Mutating a nanobody against a ChsH2 OB-fold protein

The target, a ChsH2 C-terminal OB-fold domain-containing protein from Pseudoteredinibacter: MVGQSINGHGPWAEYQQRLNAGQFCIQQGGNGDYFFYPRVNVPAQGGTDWQWVEASGRASIYSLSRIPQRPERGGDYYVAIVELAEGPRLMSQLRLNLDAQPQIGDSVLAIIEQKEDADALLVFQHGEVA

The starting nanobody, numbered sequentially rather than by an antibody scheme: DVQLQESGGGSVQAGGSLTLSCTASGLISSSNVMGWYRQAPGKERELIATITSSGVAPYKDSVQGRFIITRDNTGDNTKSTVTLQMNRLKPEDTAVYYCNTYNLRGAKETWGQGTRVTVSS

The predicted pose of the binder on its target:
Amino acid sequence: MVGQSINGHGPWAEYQQRLNAGQFCIQQGGNGDYFFYPRVNVPAQGGTDWQWVEASGRASIYSLSRIPQRPERGGDYYVAIVELAEGPRLMSQLRLNLDAQPQIGDSVLAIIEQKEDADALLVFQHGEVA
Amino acid sequence: DVQLQESGGGSVQAGGSLTLSCTASGLISSSNVMGWYRQAPGKERELIATITSSGVAPYKDSVQGRFIITRDNTGDNTKSTVTLQMNRLKPEDTAVYYCNTYNLRGAKETWGQGTRVTVSS
Repeated sequence: MVGQSINGHGPWAEYQQRLNAGQFCIQQGGNGDYFFYPRVNVPAQGGTDWQWVEASGRASIYSLSRIPQRPERGGDYYVAIVELAEGPRLMSQLRLNLDAQPQIGDSVLAIIEQKEDADALLVFQHGEVA
Repeated sequence: DVQLQESGGGSVQAGGSLTLSCTASGLISSSNVMGWYRQAPGKERELIATITSSGVAPYKDSVQGRFIITRDNTGDNTKSTVTLQMNRLKPEDTAVYYCNTYNLRGAKETWGQGTRVTVSS
């Protein structure tokens, strides 16, 4: 299997398949509210009245944690909760430019990192890509 | 690579309407997210509207119901146009308006030069 959920039929599998194809999709309920982490039922209200929509990828940092790591393993990195322009919050790694000092409230942009032989990964870029 | 050109700015009385256009040249794909920002004098640039290939993301509250973003994706990578219809304009809408895009696979942002909108009371 080539990094897609080929035999999966749930919303997480559909999310990953779309991500592998270069699309960051979130769910929108019939009431117009957006939600994320992929789910069968609309949060709080229940039911299956929702659709996939492409997210804008624009977000802001809601919370930060710095994770220590030895230099030979890549050095310290940040995990953040980001708040999408659409409203949902999600946890993701940040990608940083050199000497970046991310802060709560900073704008970030979604990036889909493609890898050979693995599912694509959603991360968020802080600062301009060099 | 991609270049953005805004047009349609100008001066208008409060209550009036303007239509801004942003034409993208170069490679624009379904993975490009288009948006409008504005920067009022003395303030930071703010996102006011975005549009993806699936449709419109939420507007900033201050423009909800008054501004309409649309995107014309002609299958030709050289003719993508994003439009911002601005209705019931208020003096606080006075700003330089910028078109912006980035690509989810590369994250490279491209900005237009901006177009000035002045709303007089």

Every structure and every effect on binding here is a prediction model's judgment of the interface, not a measurement.

1. In the binder, Ser31 grazes the target's Gly22, Thr50 rests against its Ser56 and Arg58, and Ala107 has no steady partner. Does mutating Ser31 to Asn, Thr50 to Leu and Ala107 to Trp cost us anything? Yes, predicted binding falls, and the starting design remains the baseline. Trp107 reaches target Ile111 and Val129, and binder Glu109 gains a salt bridge to Arg58, but that arginine loses its hydrogen bonds to binder Val33 and Asn100 and its packing with Leu47. The disruption around Arg58 may outweigh the gains.

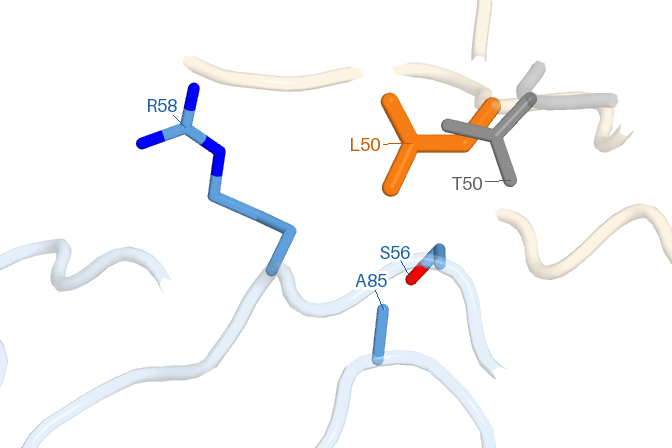
Thr50 to Leu, with the old side chain in gray, the new one in orange, and target Ser56, Arg58 and Ala85 in blue. The close-ups each come from a single predicted structure, whose polar contacts are dashed; the text counts only contacts that most of the models share.

2. Binder Thr52, in CDR2, touches target Glu54 and Ser56. Leu104, in CDR3, nestles against target Phe24, Ala110 and Ile112, with a backbone-to-backbone hydrogen bond to Ile112. True or false: Thr52 to Asn with Leu104 to Trp would favor binding? False; predicted binding is far worse. The model finds no reliable placement for this mutant. Tryptophan may be too bulky for the leucine's site, though either mutation could be responsible.

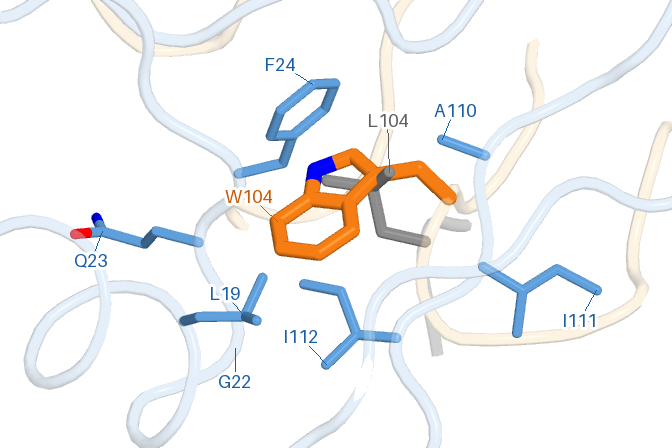
Leu104 to Trp, overlaid on the earlier pose, near target Phe24, Ala110 and Ile112.

3. Binder Thr52 lies against target Glu54 and Ser56, Ser54 brushes the same glutamate, and Arg105 hydrogen-bonds to the backbone of target Ala21. How would you rate Thr52 to Ser, Ser54 to Lys and Arg105 to Asp: helpful, harmful or neutral? Very harmful, the model predicts. No dependable pose emerges, so contacts cannot tell us whether the charge reversal at 105 or another change is to blame.

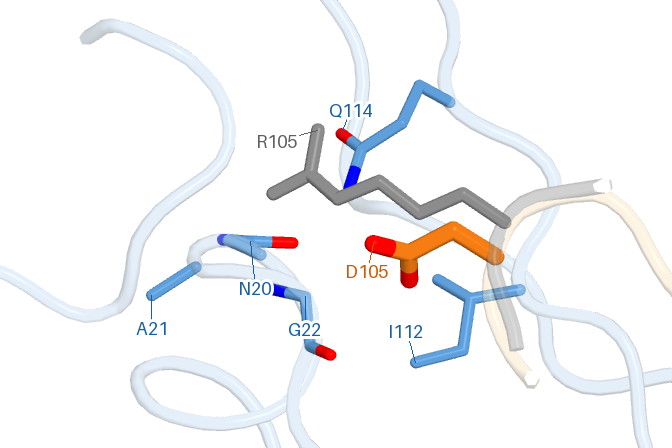
Arg105 to Asp, superimposed on the earlier pose, with target Ala21, Gly22 and Gln114.

4. Take binder Leu104 alone, in its hydrophobic seat among target Phe24, Ala110 and Ile112. Does Leu104 to Phe sacrifice binding strength? Yes, a great deal of predicted strength goes, and the binder's position becomes uncertain. Phenylalanine is also hydrophobic, so the likely trouble is shape: a broad, rigid ring may not fit where an aliphatic chain does.

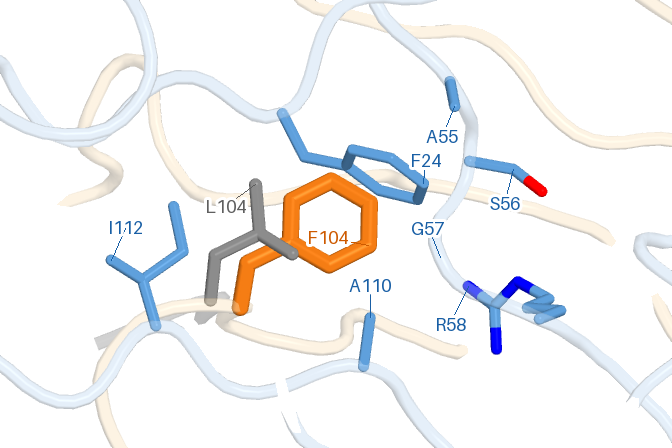
Leu104 to Phe, laid onto the earlier pose, among target Phe24, Ser56, Ala110 and Ile112.

5. Binder Ser54 skims target Glu54, Asn100 hydrogen-bonds to target Arg58, and Glu109 leans on target Leu109. Which direction does binding move with Ser54 to Leu, Asn100 to Thr and Glu109 to Ile? Steeply downward, by prediction. The model cannot settle on a complex. One plausible cause is that threonine cannot reach Arg58 as asparagine does, but this mutant does not isolate that change.

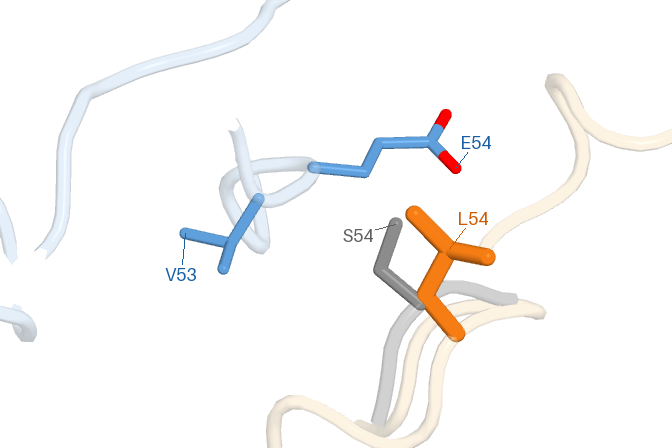
Ser54 to Leu beside target Val53 and Glu54.

6. Binder Thr50 sits against target Ser56 and Arg58, Ser54 is just within reach of target Glu54, and Arg105 bonds to the backbone of target Ala21. Is the mutant with Thr50 to His, Ser54 to Tyr and Arg105 to Val better, worse or tied? Much worse in the prediction, with no trustworthy pose to inspect. Histidine might crowd Arg58, although the other mutations could matter as much.

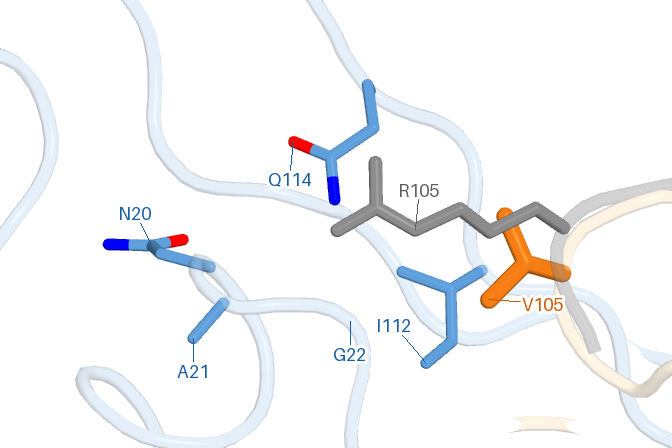
Arg105 to Val, placed on the earlier pose, near target Ala21, Gly22 and Gln114.

7. Binder Leu104 fills the space by target Phe24, Ala110 and Ile112. Does Leu104 to Met cost us anything? No, it gains predicted binding, and this mutant becomes the baseline. Met104 keeps those partners and the backbone bond to Ile112, and also reaches target Ser56. Its flexible, unbranched chain probably follows the surface more closely than leucine or an aromatic ring can.

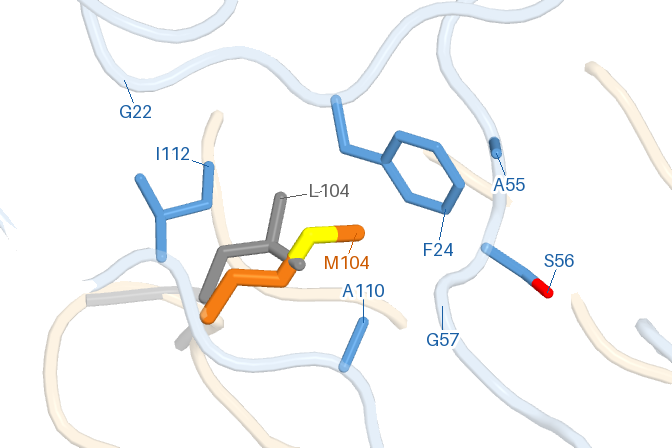
Leu104 to Met among target Phe24, Ser56, Ala110 and Ile112.

8. Binder Pro58 now rests on target Ala85 and Glu86, and Arg105 only grazes target Ala21 and Gly22. Tyr102 lies over target Gly57, Arg58 and Leu109 and hydrogen-bonds to the backbone of Ser56 and Gly57. True or false: Pro58 to Thr, Tyr102 to Thr and Arg105 to Tyr would favor binding? False; they are predicted to disfavor it strongly. No convincing pose remains. Threonine probably cannot cover the surface that Tyr102 does, though its share of the loss is unknown.

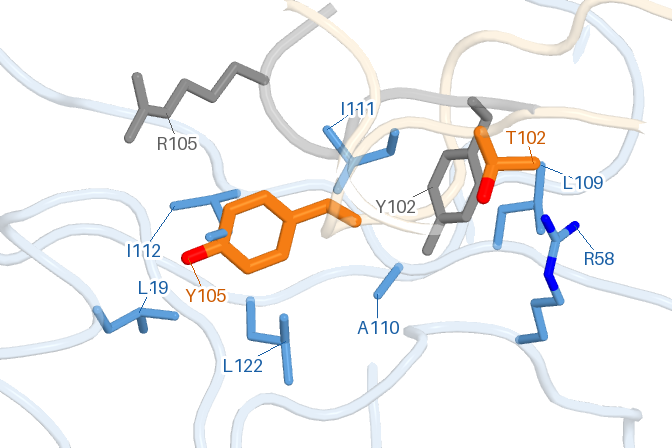
Tyr102 to Thr and Arg105 to Tyr, overlaid on the earlier pose, with target Arg58, Leu109, Ala110 and Ile112.

9. In this baseline, binder Thr52 presses against target Ser56. Does Thr52 to Ser help, hurt or make no difference? It hurts predicted binding. Ser52 hydrogen-bonds to target Glu54, and new bonds appear elsewhere, but binder Val33 and Thr50 lose theirs to target Arg58. With these neighbors, the threonine's methyl group may help hold the binder in register around Arg58.

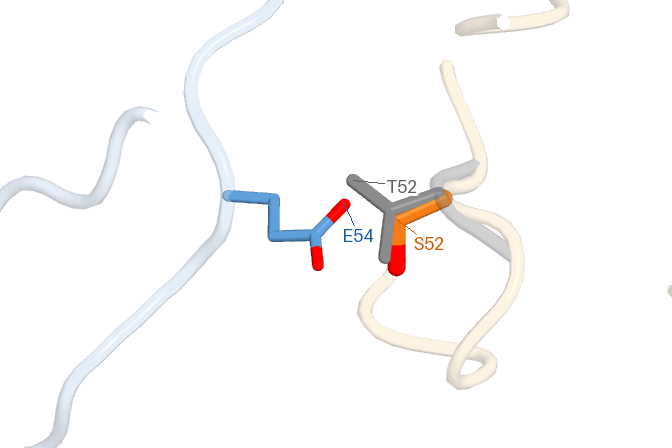
Thr52 to Ser beside target Glu54, with the old binder laid onto the new pose.

10. Binder Thr52 still meets target Ser56, while Ser53 lightly touches target Glu54. Does Thr52 to Arg with Ser53 to Gly sacrifice binding strength? Yes, the predicted loss is large. An arginine near a glutamate sounds attractive, yet the model cannot place this binder with any certainty. Extra bulk at 52, a looser loop from the glycine, or both could be the cause.

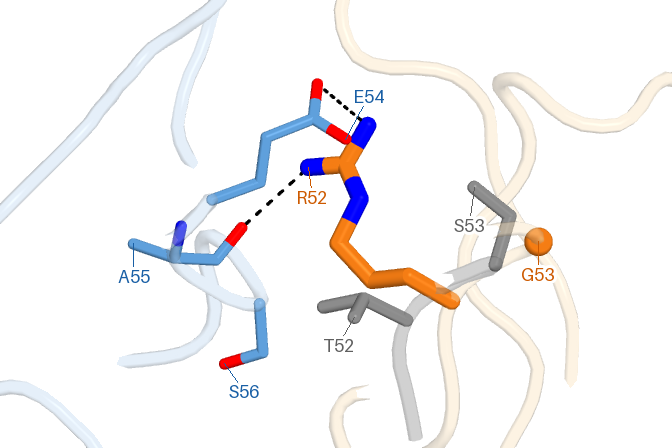
Thr52 to Arg and Ser53 to Gly near target Glu54, Ala55 and Ser56.

11. Binder Pro58 sits on target Ala85 and Glu86, and Arg105 skirts target Ala21 and Gly22. Which way does binding move with Pro58 to Ala and Arg105 to His? Far downward, the model says. His105 finds target Ile112, but Ala58 leaves the proline's partners and merely brushes target Tyr34. Binder Val56 loses its packing on Tyr34, and Thr50 its bond to target Arg58. Removing the rigid proline may unsettle CDR2, though the histidine could contribute.

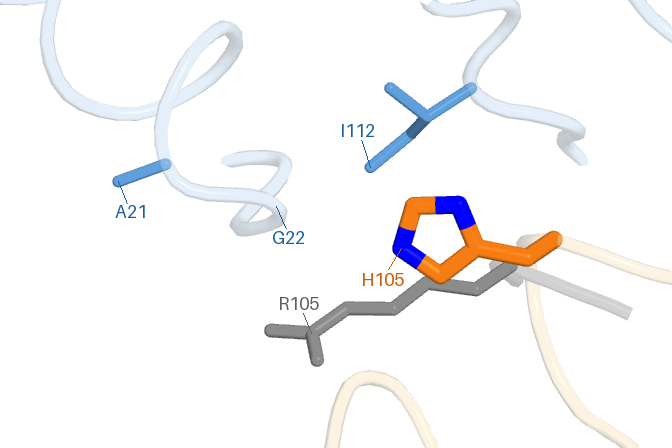
Arg105 to His with target Ala21, Gly22 and Ile112.

12. Binder Thr50 contacts target Ser56 and Arg58 and hydrogen-bonds to the arginine. Would you tag Thr50 to Asn as better, worse or a tie? Worse, as computed. Asn50 keeps the same contacts, so they alone do not explain the result. Elsewhere, despite some gains, binder Val33 loses its backbone bond to Arg58 and Val56 slips off target Tyr34, suggesting that compact threonine suits the surrounding fit better.

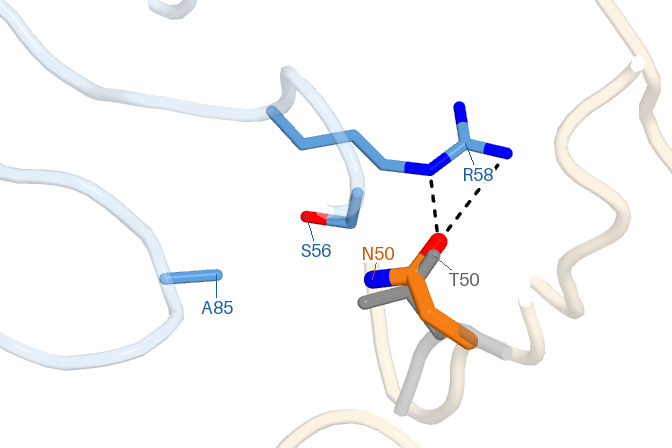
Thr50 to Asn next to target Ser56, Arg58 and Ala85.

13. Binder Ala107, in CDR3, now touches target Ile111. Does Ala107 to Val cost us anything? No cost; predicted binding holds about level, and the baseline keeps its alanine. Val107 retains Ile111 and adds target Val129, so extra hydrophobic contact here seems to be worth little.

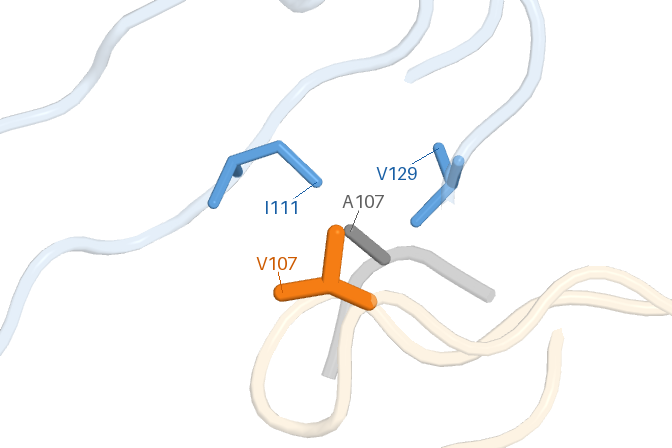
Ala107 to Val beside target Ile111 and Val129.

14. Binder Gly35, in CDR1, hardly reaches target Arg58, while Ala107 lies against target Ile111. True or false: Gly35 to Ala with Ala107 to Gly would favor binding? True, by prediction, and both join Met104 in the baseline. Ala35 now packs against Arg58, Gly107 eases away from Ile111, and binder Tyr102 gains a hydrogen bond to the backbone of target Ala110. The new methyl may fill a gap while the glycine lets CDR3 adjust, but we cannot divide the credit.

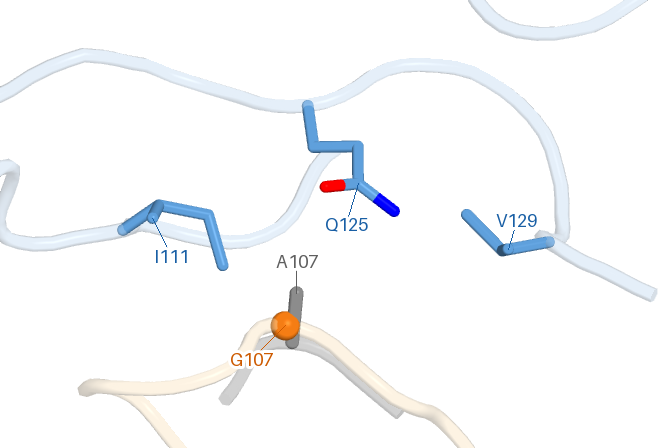
Ala107 to Gly near target Ile111, Gln125 and Val129.

15. Binder Thr52 contacts target Glu54 and Ser56. Tyr102 covers target Gly57, Arg58 and Leu109 and bonds to the backbone of Ser56 and Ala110. Are Thr52 to Arg and Tyr102 to His together helpful, harmful or neutral? Severely harmful to predicted binding. Arg52 bonds to the Glu54 backbone but forms no salt bridge, and His102 drops the Ser56 bond. Binder Thr50 also parts from Arg58, and Met104 from target Phe24, so the pair seems to unseat central contacts.

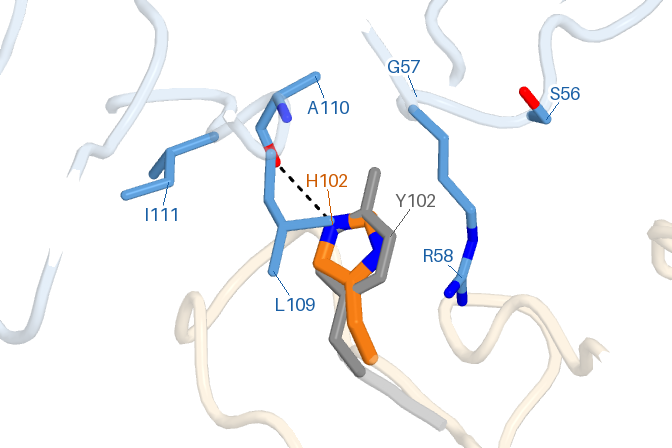
Tyr102 to His among target Ser56, Gly57, Arg58, Leu109 and Ala110.

16. Binder Tyr102 bridges the target backbone at Ser56 and Ala110, while Arg105 makes only glancing contact with target Gly22, Ile112 and Gln114. Does Tyr102 to His with Arg105 to Tyr sacrifice binding strength? Yes, modelled strength drops sharply. Tyr105 settles on Gln114 and His102 keeps the Ala110 bond, but the Ser56 bond goes, as does the one from binder Thr50 to target Arg58. Histidine may be too short to replace tyrosine, though it is not tested alone.

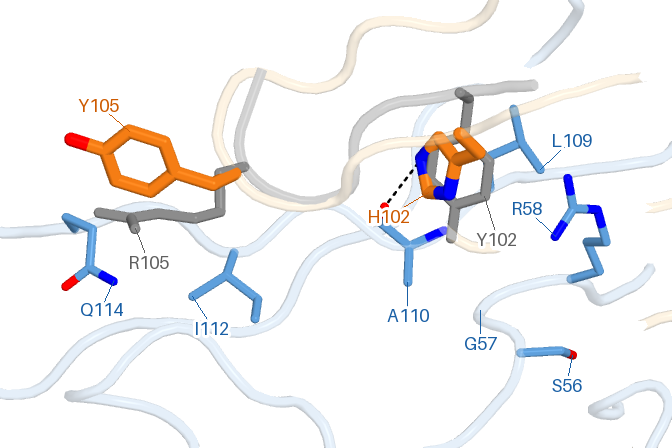
Tyr102 to His and Arg105 to Tyr with target Arg58, Leu109, Ala110 and Gln114.

17. Binder Ser31 grazes target Gly22, and Thr52 lies against target Glu54 and Ser56. Val33 also touches Ser56 and bonds through its own backbone to target Arg58. Which direction does binding move with Ser31 to Leu, Val33 to Ser and Thr52 to Ser? Upward, the model predicts, and all three enter the baseline. Ser33 keeps valine's contacts and adds hydrogen bonds to Arg58 and the Ser56 backbone. Binder Ser52 and Ser54 bond to the Glu54 backbone, and Asn32 to its side chain. Leu31 has no steady partner, and Tyr102 lets go of target Ser56, Gly57 and Arg58. Since Ser52 hurts on its own, Ser33 may be compensating by securing Arg58, although the baseline has also changed since that test.

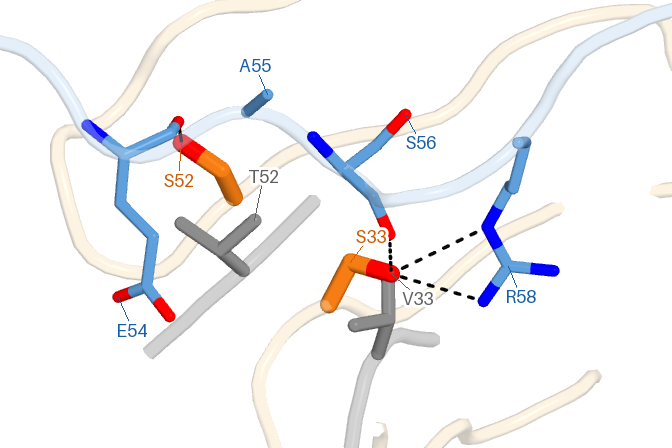
Val33 to Ser and Thr52 to Ser alongside target Glu54, Ala55, Ser56 and Arg58.

18. Binder Asn32, in CDR1, hydrogen-bonds to target Glu54 and the backbone of target Gly22. Is Asn32 to Arg better, worse or a tie? Worse in predicted binding, so asparagine stays. Arg32 forms a salt bridge with Glu54 but gives up Gly22, and binder Met104 loses touch with target Ser56 and Gly57. The charge pair apparently does not repay the loss of a short link between two parts of the target.

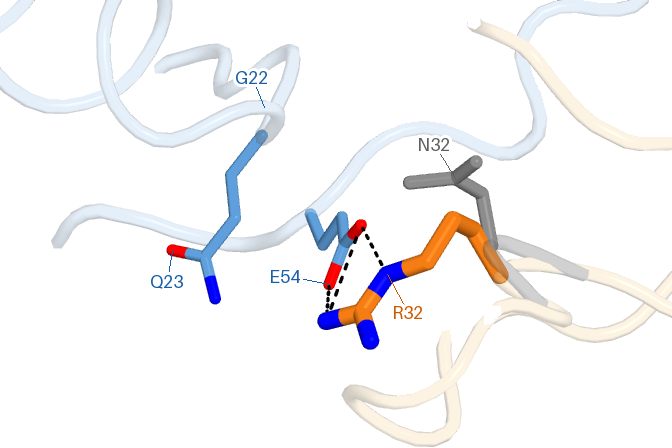
Asn32 to Arg near target Gly22, Gln23 and Glu54.

The best design overall is mutant 17, which carries Ser31 to Leu, Val33 to Ser, Gly35 to Ala, Thr52 to Ser, Leu104 to Met and Ala107 to Gly. Its interface is modelled with confidence, and its predicted binding is far better than that of the starting nanobody.

Its sequence: DVQLQESGGGSVQAGGSLTLSCTASGLISSLNSMAWYRQAPGKERELIATISSSGVAPYKDSVQGRFIITRDNTGDNTKSTVTLQMNRLKPEDTAVYYCNTYNMRGGKETWGQGTRVTVSS

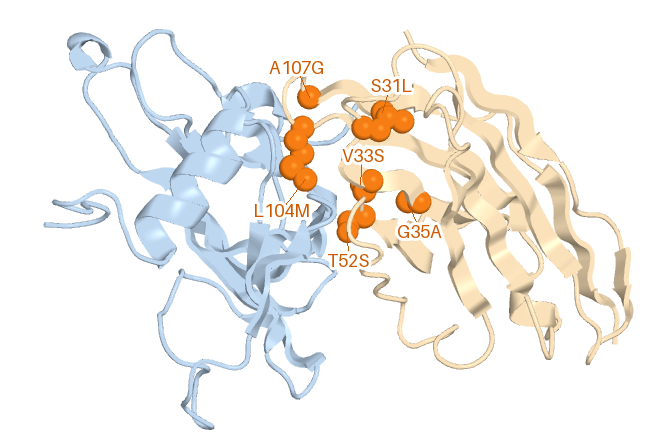
The whole final complex, with the target in pale blue, the binder in pale orange and the side chains that differ from the start as orange spheres.

So what does this target want from a binder? The predictions favor a close-fitting, largely polar cradle for its Arg58, with hydrogen bonds from binder Ser33, Tyr37, Thr50 and Asn100 and packing from Ala35 and Leu47. Around target Glu54 they favor short, neutral hydrogen-bonding residues: Asn32 and serines at 52, 53 and 54, with Ser52 succeeding only in company with Leu31 and Ser33. Binder Val56 and Pro58 add packing nearby, the proline against target Ala85 and Glu86.

On the hydrophobic patch of target Phe24, Ala110 and Ile112, the predictions favor a flexible, nonaromatic side chain at binder position 104, where methionine gives the only gain traced to a single mutation. They also favor keeping Tyr102 against target Leu109 and Ala110, and Arg105 by target Ala21 and Gln114, though these two are replaced only in combinations. Position 107 can stay small.

They disfavor aromatic rings at 104, larger residues at 50 and 52, and arginine as a partner for target Glu54. Above all, they tend to penalize new contacts at the rim that come at the expense of the hydrogen bonds around target Arg58.